# Editing a minibinder against a bacterial Cu/Zn superoxide dismutase

The starting design was a 63-residue minibinder set against the edge of a β-sheet in a Cu/Zn superoxide dismutase from Gammaproteobacteria. Every structure and binding effect described here was computed rather than measured.

Target sequence: MQSFRLTRSLMAISVFGVALATSGIARADDTVATSGDLEAAIGAYPGTQSKVNGNVEAEFEDGYVKIEYDLTGLEPNANGGLHIHSGTSCKDAEKVGGHYYAPKADGDYWKNANWVSDSKGEAHGSFQLISGLNRKDNLGHAVVVHASNGSRIGCGILEKE

Starting binder: QDYDEDSIRIIFDEDDKKYTLFAKSADEAFKIASIIRDELDVNVLLIFPNGIRIELISKKDRQ

Computed backbone of the complex, before any changes:
């Protein structure tokens, strides 16, 4: 009845030893990858004198996006939108477009996707949502930082690291 | 305690205890969470009814 209880341990060790370091990871040009990271350097929205500055990283996996932000030059003790937009330029305000939605968008998933600043006008945080869009869909799209009143104050393009 | 499905949950840990507060509007939730983050120097998690999860990072956890 107890004839095989320890045999599994040896098999587990063998299987574990074959677990490859999938660290052969980072291919140089990965414009078609559907999961992984994109990054946007945030500067002033085109045509404005906003002081907003910083970095946004977007991680894509299984229809989720996790956005991590580190921003300065914001309104102190405030919050505002931080969204991916349909446009692919931060050089011309007319080409930034509106919020980027999947064709089968399930409600307004950019609602409350917000930065939250401290008393020094700095915002450090993250949020996660289901957009249904992957890394490839988002590559080259604009990230827009909104002031608390909704105006566009920051822009950056999602790029490969 | 969270029996209102439209409530926003504000969750943080302090001194090895977990606290949950509730807010009815986004503006209220962000203000409360920001105060907690800054006064207690803790990370704060917000969970919205639509499933968005937002984390505010404390000063001590920033590099």
């Amino acid at each position: 009845m107890q004839s095989f209880r320890l045999t599994r341990s040896l098999m587990a060790i063998s299987v574990f030893g074959v677990a490859l370091a999938t660290s052969g990871i980072a291919r140089a040009d990965d414009t078609v990858a559907t999961s992984g990271d994109l990054e946007a350097a945030i500067g002033a929205y085109p045509g404005t004198q906003s002081k907003v500055n910083g970095n946004v990283e977007a991680e894509f996996e299984d229809g989720y996006v996790k956005i991590e932000y580190d921003l300065t030059g914001l309104e102190p003790n405030a919050n505002g939108g931080l969204h991916i937009h349909s446009g692919t330029s931060c050089k011309d305000a007319e080409k930034v477009g509106g919020h980027y939605y999947a064709p089968k968008a399930d409600g307004d998933y950019w609602k409350n996707a917000n930065w939250v600043s401290d008393s020094k006008g700095e915002a450090h945080g993250s949020f996660q949502l289901i957009s249904g869009l992957n890394r490839k869909d988002n590559l080259g799209h604009a990230v827009v930082v909104h002031a608390s009143n909704g105006s566009r104050i920051g822009c950056g393009i999602l790029e490969k690291e | 305690q969270d029996y209102d499905e439209d409530s926003i949950r504000i969750i943080f840990d302090e001194d090895d205890k977990k606290y949950t507060l509730f807010a009815k509007s986004a503006d209220e939730a962000f203000k409360i969470a920001s105060i907690i983050r800054d006064e207690l120097d803790v990370n704060v998690l917000l969970i919205f009814p639509n499933g968005i999860r937002i984390e505010l990072i404390s000063k001590k956890d920033r590099q």

The binder's fourth strand paired with the target, with Arg53, Glu55 and Ile57 making backbone hydrogen bonds to target Gln128, Ser126 and His124. Between them, binder Ile52, Ile54 and Leu56 rested on a patch formed by target Ala113, Val116, Phe127 and Leu129. The binder's first helix added Phe30 and Arg37, its third strand added Phe48, and its Arg62 formed salt bridges with target Asp118 and Glu122.

Each candidate carried one edit and was compared with the current lead, the best design up to that point.

## 1. Leucine 56 to lysine

In the leucine 56 to lysine variant, predicted recognition of the target was poorer than in the starting design. The leucine had covered target Val116, whereas the lysine made only a backbone hydrogen bond with target Ser126. The binder shifted, and although its Arg37 gained contact with target Asp118, it lost hydrogen bonds to target Val116 and His124 and a contact with Ala113. A charged group was probably a poor partner for valine.

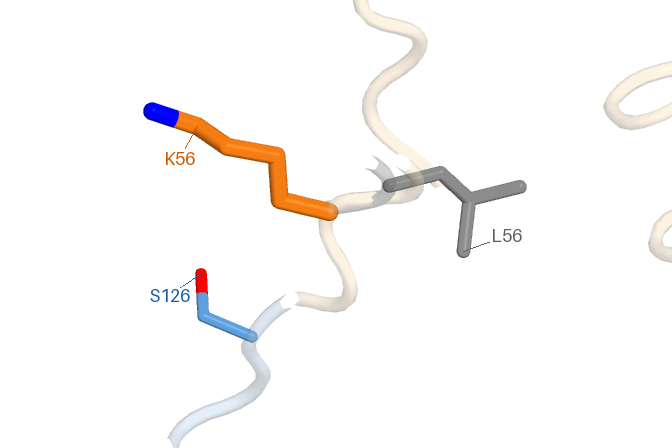
Leucine 56 to lysine near target Ser126, with the old binder laid onto the new pose, the old side chain gray, the new one orange and target residues blue. Throughout, dashed lines are the polar contacts of just the one model drawn; some don't hold up in repeat predictions, and the text doesn't count them.

## 2. Glutamate 55 to tyrosine

Swapping glutamate 55 to tyrosine gave a far weaker predicted binder, which could not be placed reliably on the target. The glutamate had bonded to target Ser126 through its backbone, as tyrosine could in principle, so the contacts did not explain the loss.

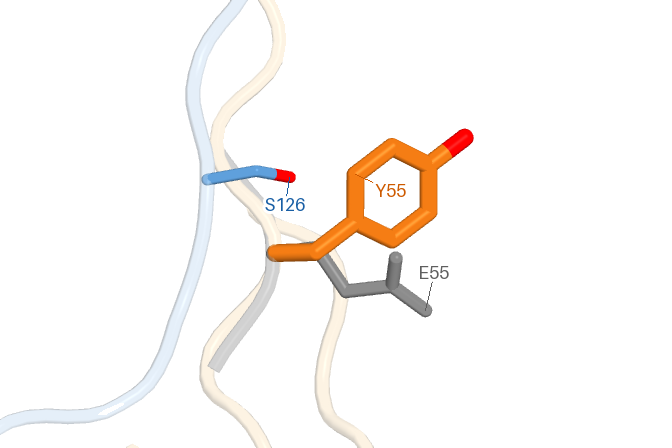
Glutamate 55 to tyrosine near target Ser126, with the variant laid onto the earlier pose.

## 3. Alanine 26 to leucine

With alanine 26 changed to leucine, the modelled interaction lost a great deal of strength. The alanine, in the first helix, had only grazed target Asn112, and the variant had no dependable binding position. There may have been too little room for a larger side chain.

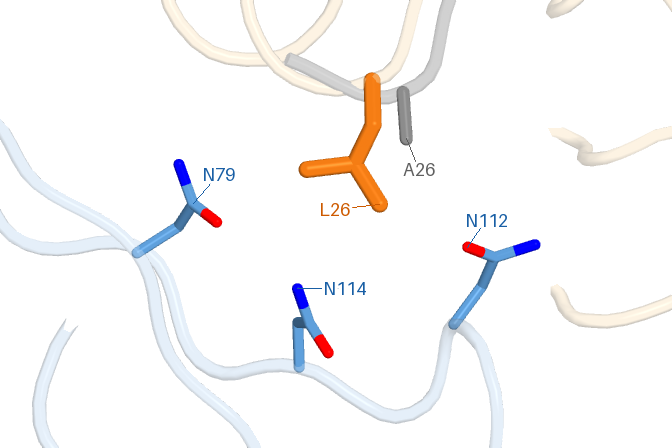
Alanine 26 to leucine beside target Asn79, Asn112 and Asn114.

## 4. Arginine 53 to phenylalanine

When arginine 53 was changed to phenylalanine, predicted binding improved. The backbone hydrogen bond to target Gln128 survived, and the new residue also lay against that glutamine. A flat ring can cover a neighboring side chain across paired strands, which may have reinforced the pairing. This candidate became the current lead.

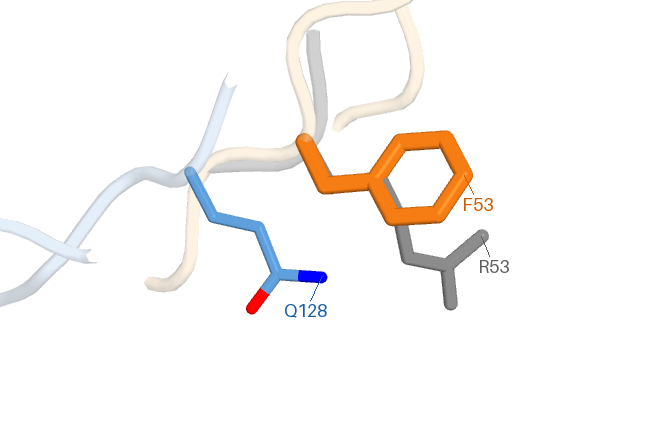
Arginine 53 to phenylalanine beside target Gln128.

## 5. Isoleucine 54 to phenylalanine

In the isoleucine 54 to phenylalanine variant, computed recognition was poorer than in the current lead. The ring kept the contact with target Phe127 and reached Asn114 too. However, binder Arg37 lost its hydrogen bond to target Val116, and binder Ile57 came away from target Gly125. The rigid bulk may have unsettled the surrounding fit.

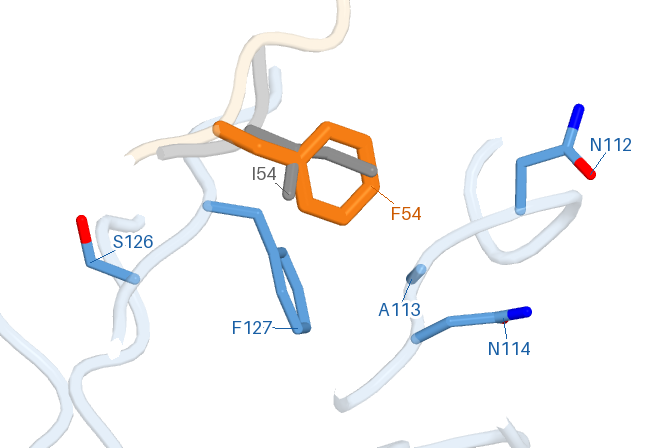
Isoleucine 54 to phenylalanine near target Asn114, Ser126 and Phe127.

## 6. Isoleucine 52 to arginine

Swapping isoleucine 52 to arginine left a much weaker binder in the prediction. The isoleucine had nestled against target Ala113, Phe127 and Leu129, while the variant found no trustworthy placement. Pushing a long, charged side chain into this nonpolar patch was the likely problem.

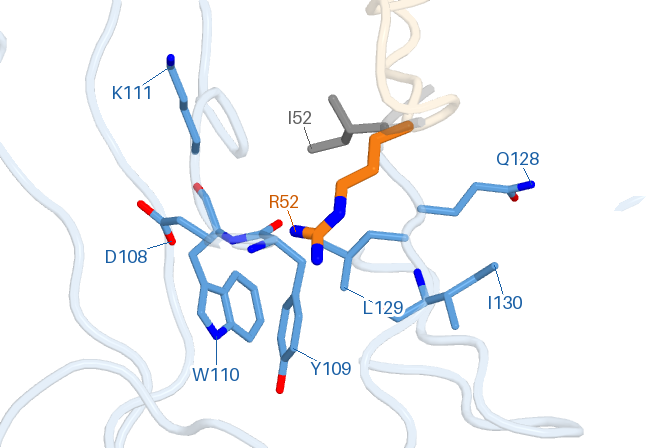
Isoleucine 52 to arginine near target Lys111, Gln128 and Leu129, with the variant laid onto the earlier pose.

## 7. Aspartate 27 to glutamine

With aspartate 27 changed to glutamine, the modelled interaction gained strength. From the first helix, the aspartate had only brushed target Asn79, but the glutamine formed a hydrogen bond with it. An extra carbon of reach and an amide that can both donate and accept plausibly made the difference. This edit joined Phe53 in the current lead.

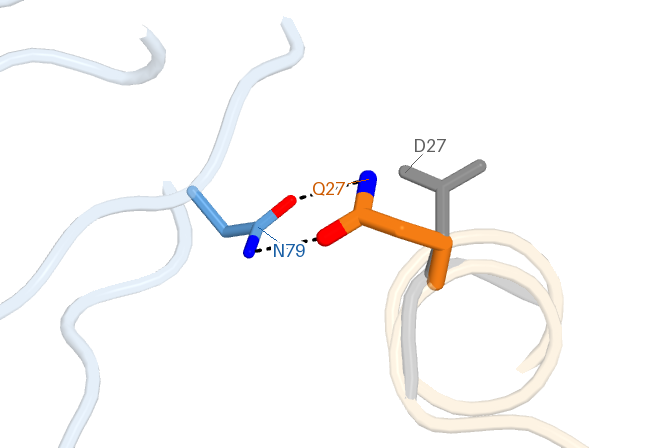
Aspartate 27 to glutamine beside target Asn79.

## 8. Lysine 59 to alanine

When lysine 59 was changed to alanine, predicted binding held steady. The lysine, in a binder loop, had sat near the like charge of target Lys120, and the alanine made no lasting contact. Any repulsion was perhaps already softened by water. The edit was not kept.

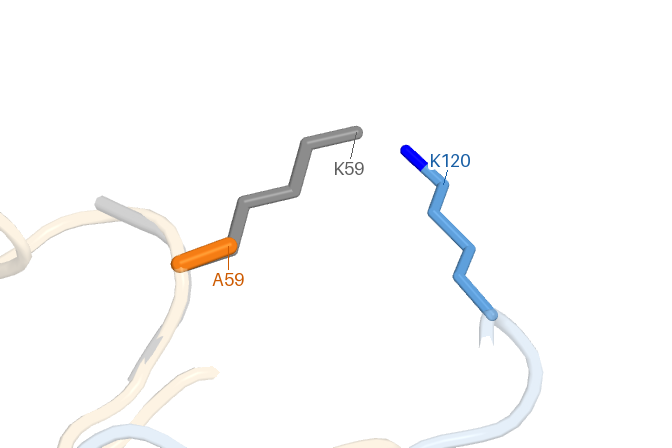
Lysine 59 to alanine near target Lys120.

## 9. Phenylalanine 48 to tyrosine

In the phenylalanine 48 to tyrosine variant, predicted recognition was far poorer than in the current lead. The original ring had leaned on target Asn112, and the variant could not be positioned with any certainty. Tyrosine adds only a hydroxyl, which may have lacked either space or a hydrogen-bonding partner.

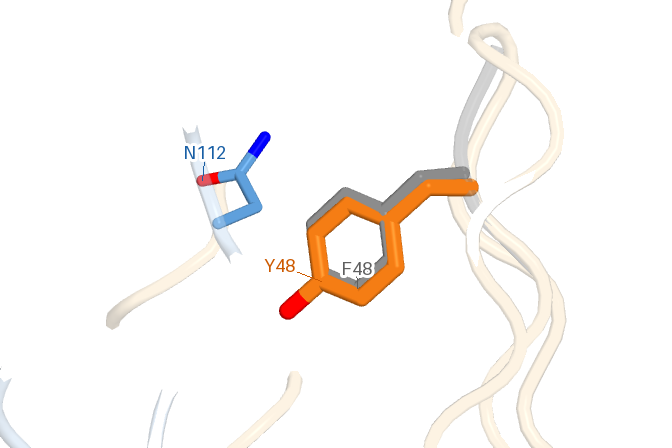
Phenylalanine 48 to tyrosine beside target Asn112.

## 10. Isoleucine 54 to aspartate

Swapping isoleucine 54 to aspartate produced a weaker predicted binder. The aspartate still touched target Phe127, and binder Phe30 gained contact with target Asn112, so lost contacts were not the explanation. More likely, a carboxylate was costly to shield from water against an aromatic ring.

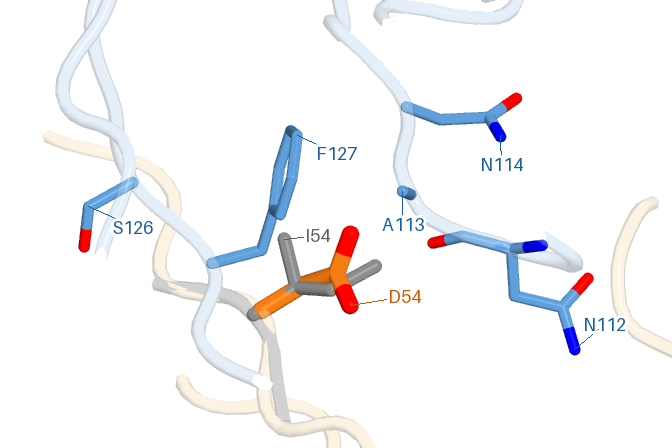
Isoleucine 54 to aspartate near target Asn112, Asn114 and Phe127.

## 11. Isoleucine 52 to methionine

With isoleucine 52 changed to methionine, the computed interaction kept roughly the same strength. In the current lead, the isoleucine touched target Asn112, Ala113, Phe127 and Leu129. Methionine held the first three but let go of Leu129 as the binder shifted. A flexible nonpolar chain seemed an adequate substitute, but it was not carried forward.

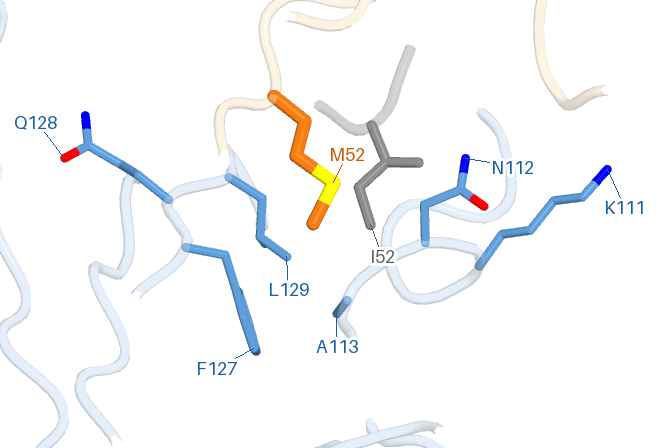
Isoleucine 52 to methionine among target Asn112, Ala113, Phe127 and Leu129.

## 12. Aspartate 38 to asparagine

When aspartate 38 was changed to asparagine, predicted binding declined sharply. This helix residue had made only glancing contact with target Asp118, and the asparagine did likewise with Asp118 and Asn77. Removing a negative charge near another might have seemed helpful, and these faint contacts did not account for the drop.

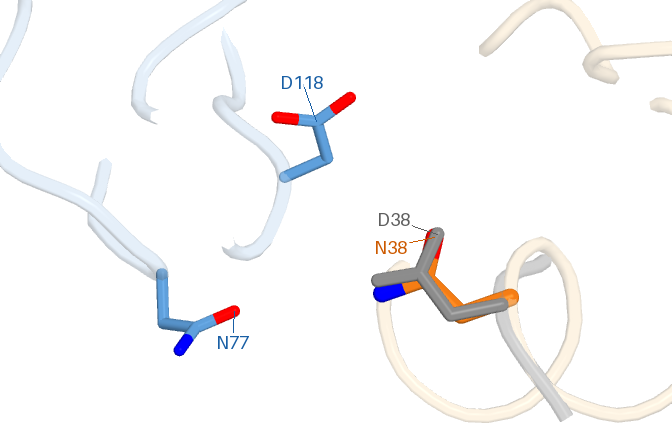
Aspartate 38 to asparagine near target Asn77 and Asp118.

## 13. Phenylalanine 30 to threonine

In the phenylalanine 30 to threonine variant, modelled recognition was much poorer than in the current lead. The ring had spanned target Asn79, Asn114 and Val116, and without it no convincing binding arrangement emerged. Threonine was probably too small to fill the space between the helix and the target.

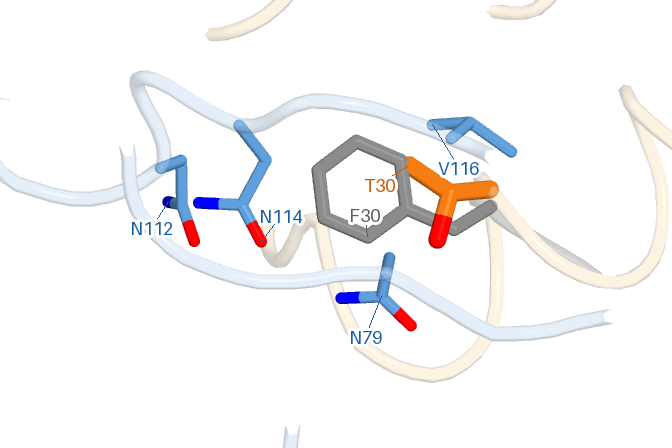
Phenylalanine 30 to threonine near target Asn79, Asn114 and Val116, with the variant laid onto the earlier pose.

## 14. Asparagine 50 to phenylalanine

After a swap of asparagine 50 to phenylalanine, the candidate was predicted to bind much like the current lead. The asparagine, in a binder loop, had skimmed target Asp108 and Lys111, and the ring made no consistent contact. Those charged residues apparently offered it little to settle on, and the edit was dropped.

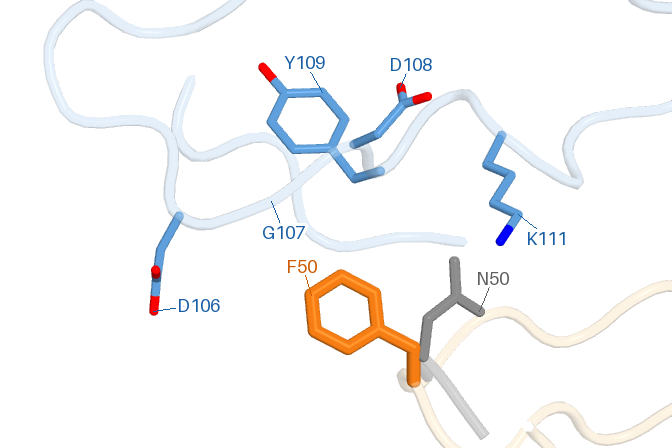
Asparagine 50 to phenylalanine near target Asp108 and Lys111.

## 15. Isoleucine 52 to leucine

With isoleucine 52 changed to leucine, the predicted interaction grew stronger. Both residues touched target Asn112, Ala113, Phe127 and Leu129, so the contacts alone did not explain the gain. Leucine branches one carbon farther from the backbone and may have fitted the patch more snugly. It joined Gln27 and Phe53 in the current lead.

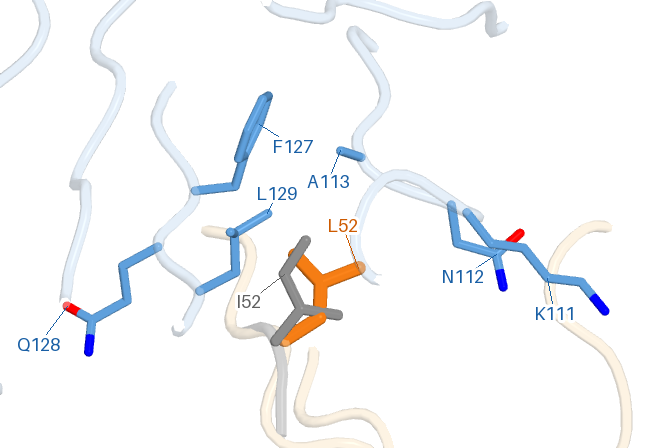
Isoleucine 52 to leucine among target Asn112, Ala113, Phe127 and Leu129, with the old binder laid onto the new pose.

## 16. Isoleucine 54 to methionine

When isoleucine 54 was changed to methionine, computed binding stayed about level. Like phenylalanine earlier, methionine kept target Phe127 and added Asn114, but it cost no contacts elsewhere. The site seemed to tolerate a pliable, uncharged chain better than a ring or a charge. Isoleucine stayed.

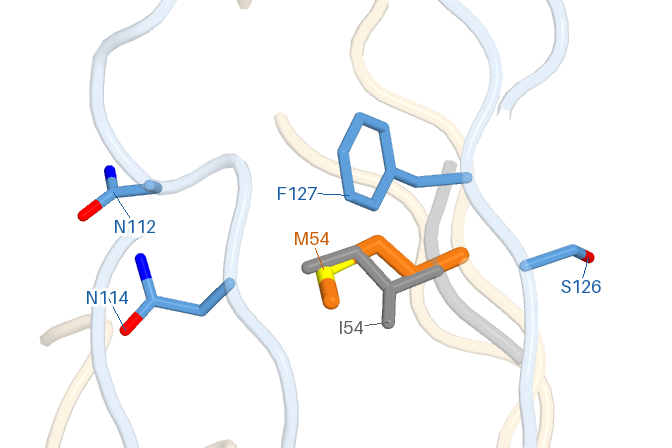
Isoleucine 54 to methionine near target Asn114 and Phe127.

## 17. Serine 34 to glycine

In the serine 34 to glycine variant, predicted recognition was about equal to that of the current lead. Both residues only just reached target Val116 from the first helix, suggesting that the serine hydroxyl contributed little. The edit was not adopted.

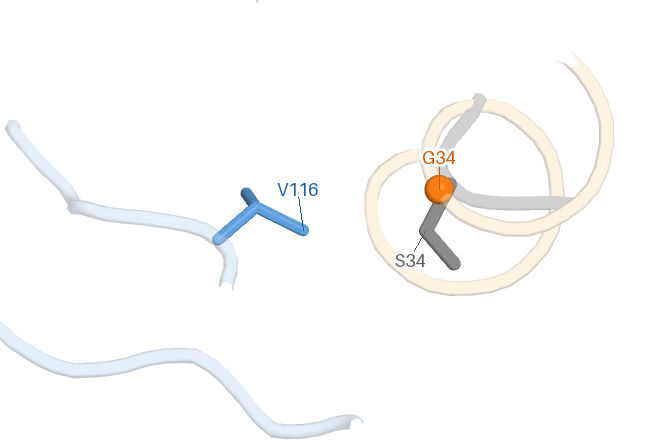
Serine 34 to glycine near target Val116.

## 18. Valine 44 to isoleucine

Swapping valine 44 to isoleucine left the candidate binding much like the current lead in the prediction. Neither residue, on the third strand, made sustained contact with the target. Binder Ile57 lost its contact with target Gly125, at no evident cost, and valine was retained.

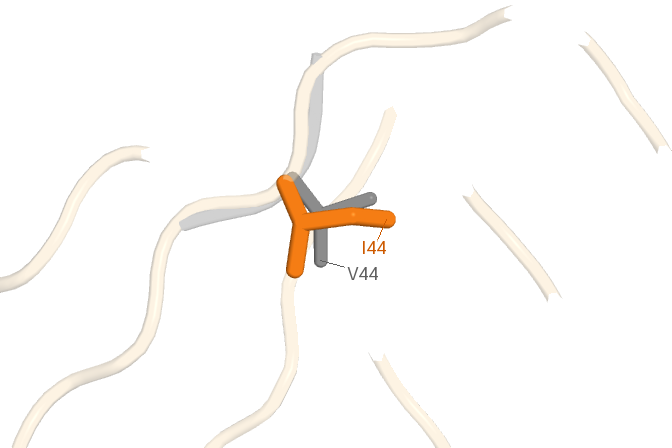
Valine 44 to isoleucine, with no target residue close enough to be drawn.

## What this target wants from a binder

The best design came from candidate 15 and combined arginine 53 to phenylalanine, aspartate 27 to glutamine and isoleucine 52 to leucine. It was predicted to bind far better than the start, with a confidently modelled interface.

Final binder: QDYDEDSIRIIFDEDDKKYTLFAKSAQEAFKIASIIRDELDVNVLLIFPNGLFIELISKKDRQ

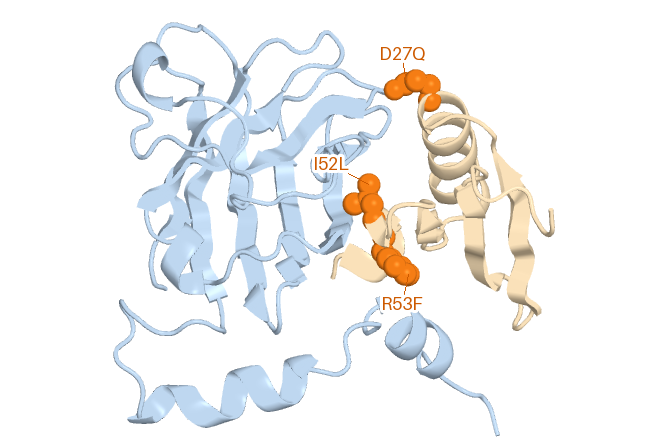
The whole final complex, with the target pale blue, the binder pale orange and the side chains that differ from the start as orange spheres.

The predictions favored a binder strand paired with target His124, Ser126 and Gln128, with an aromatic ring at binder position 53 lying against the glutamine. Along that strand they favored medium-sized nonpolar side chains: leucine at 52 for the patch around target Phe127 and Leu129, isoleucine or methionine at 54 for Phe127, and leucine at 56 for Val116.

Beyond the strand, they favored keeping binder Phe30 over target Asn79, Asn114 and Val116, and binder Phe48 against target Asn112. Glutamine was preferred to aspartate at binder position 27, although its hydrogen bond to target Asn79 was not among the final design's main contacts. Binder Arg37, bonded to the backbone of target Val116 and Ser117, and binder Arg62, paired with target Asp118 and Glu122, remained in the interface but were never edited.

The predictions argued against charges at binder positions 52, 54 and 56, a ring at 54, leucine at 26, threonine at 30 and tyrosine at 48. Tyrosine at 55 and asparagine at 38 were also strongly disfavored, for unclear reasons. The edits tried at 34, 44, 50 and 59 made little predicted difference.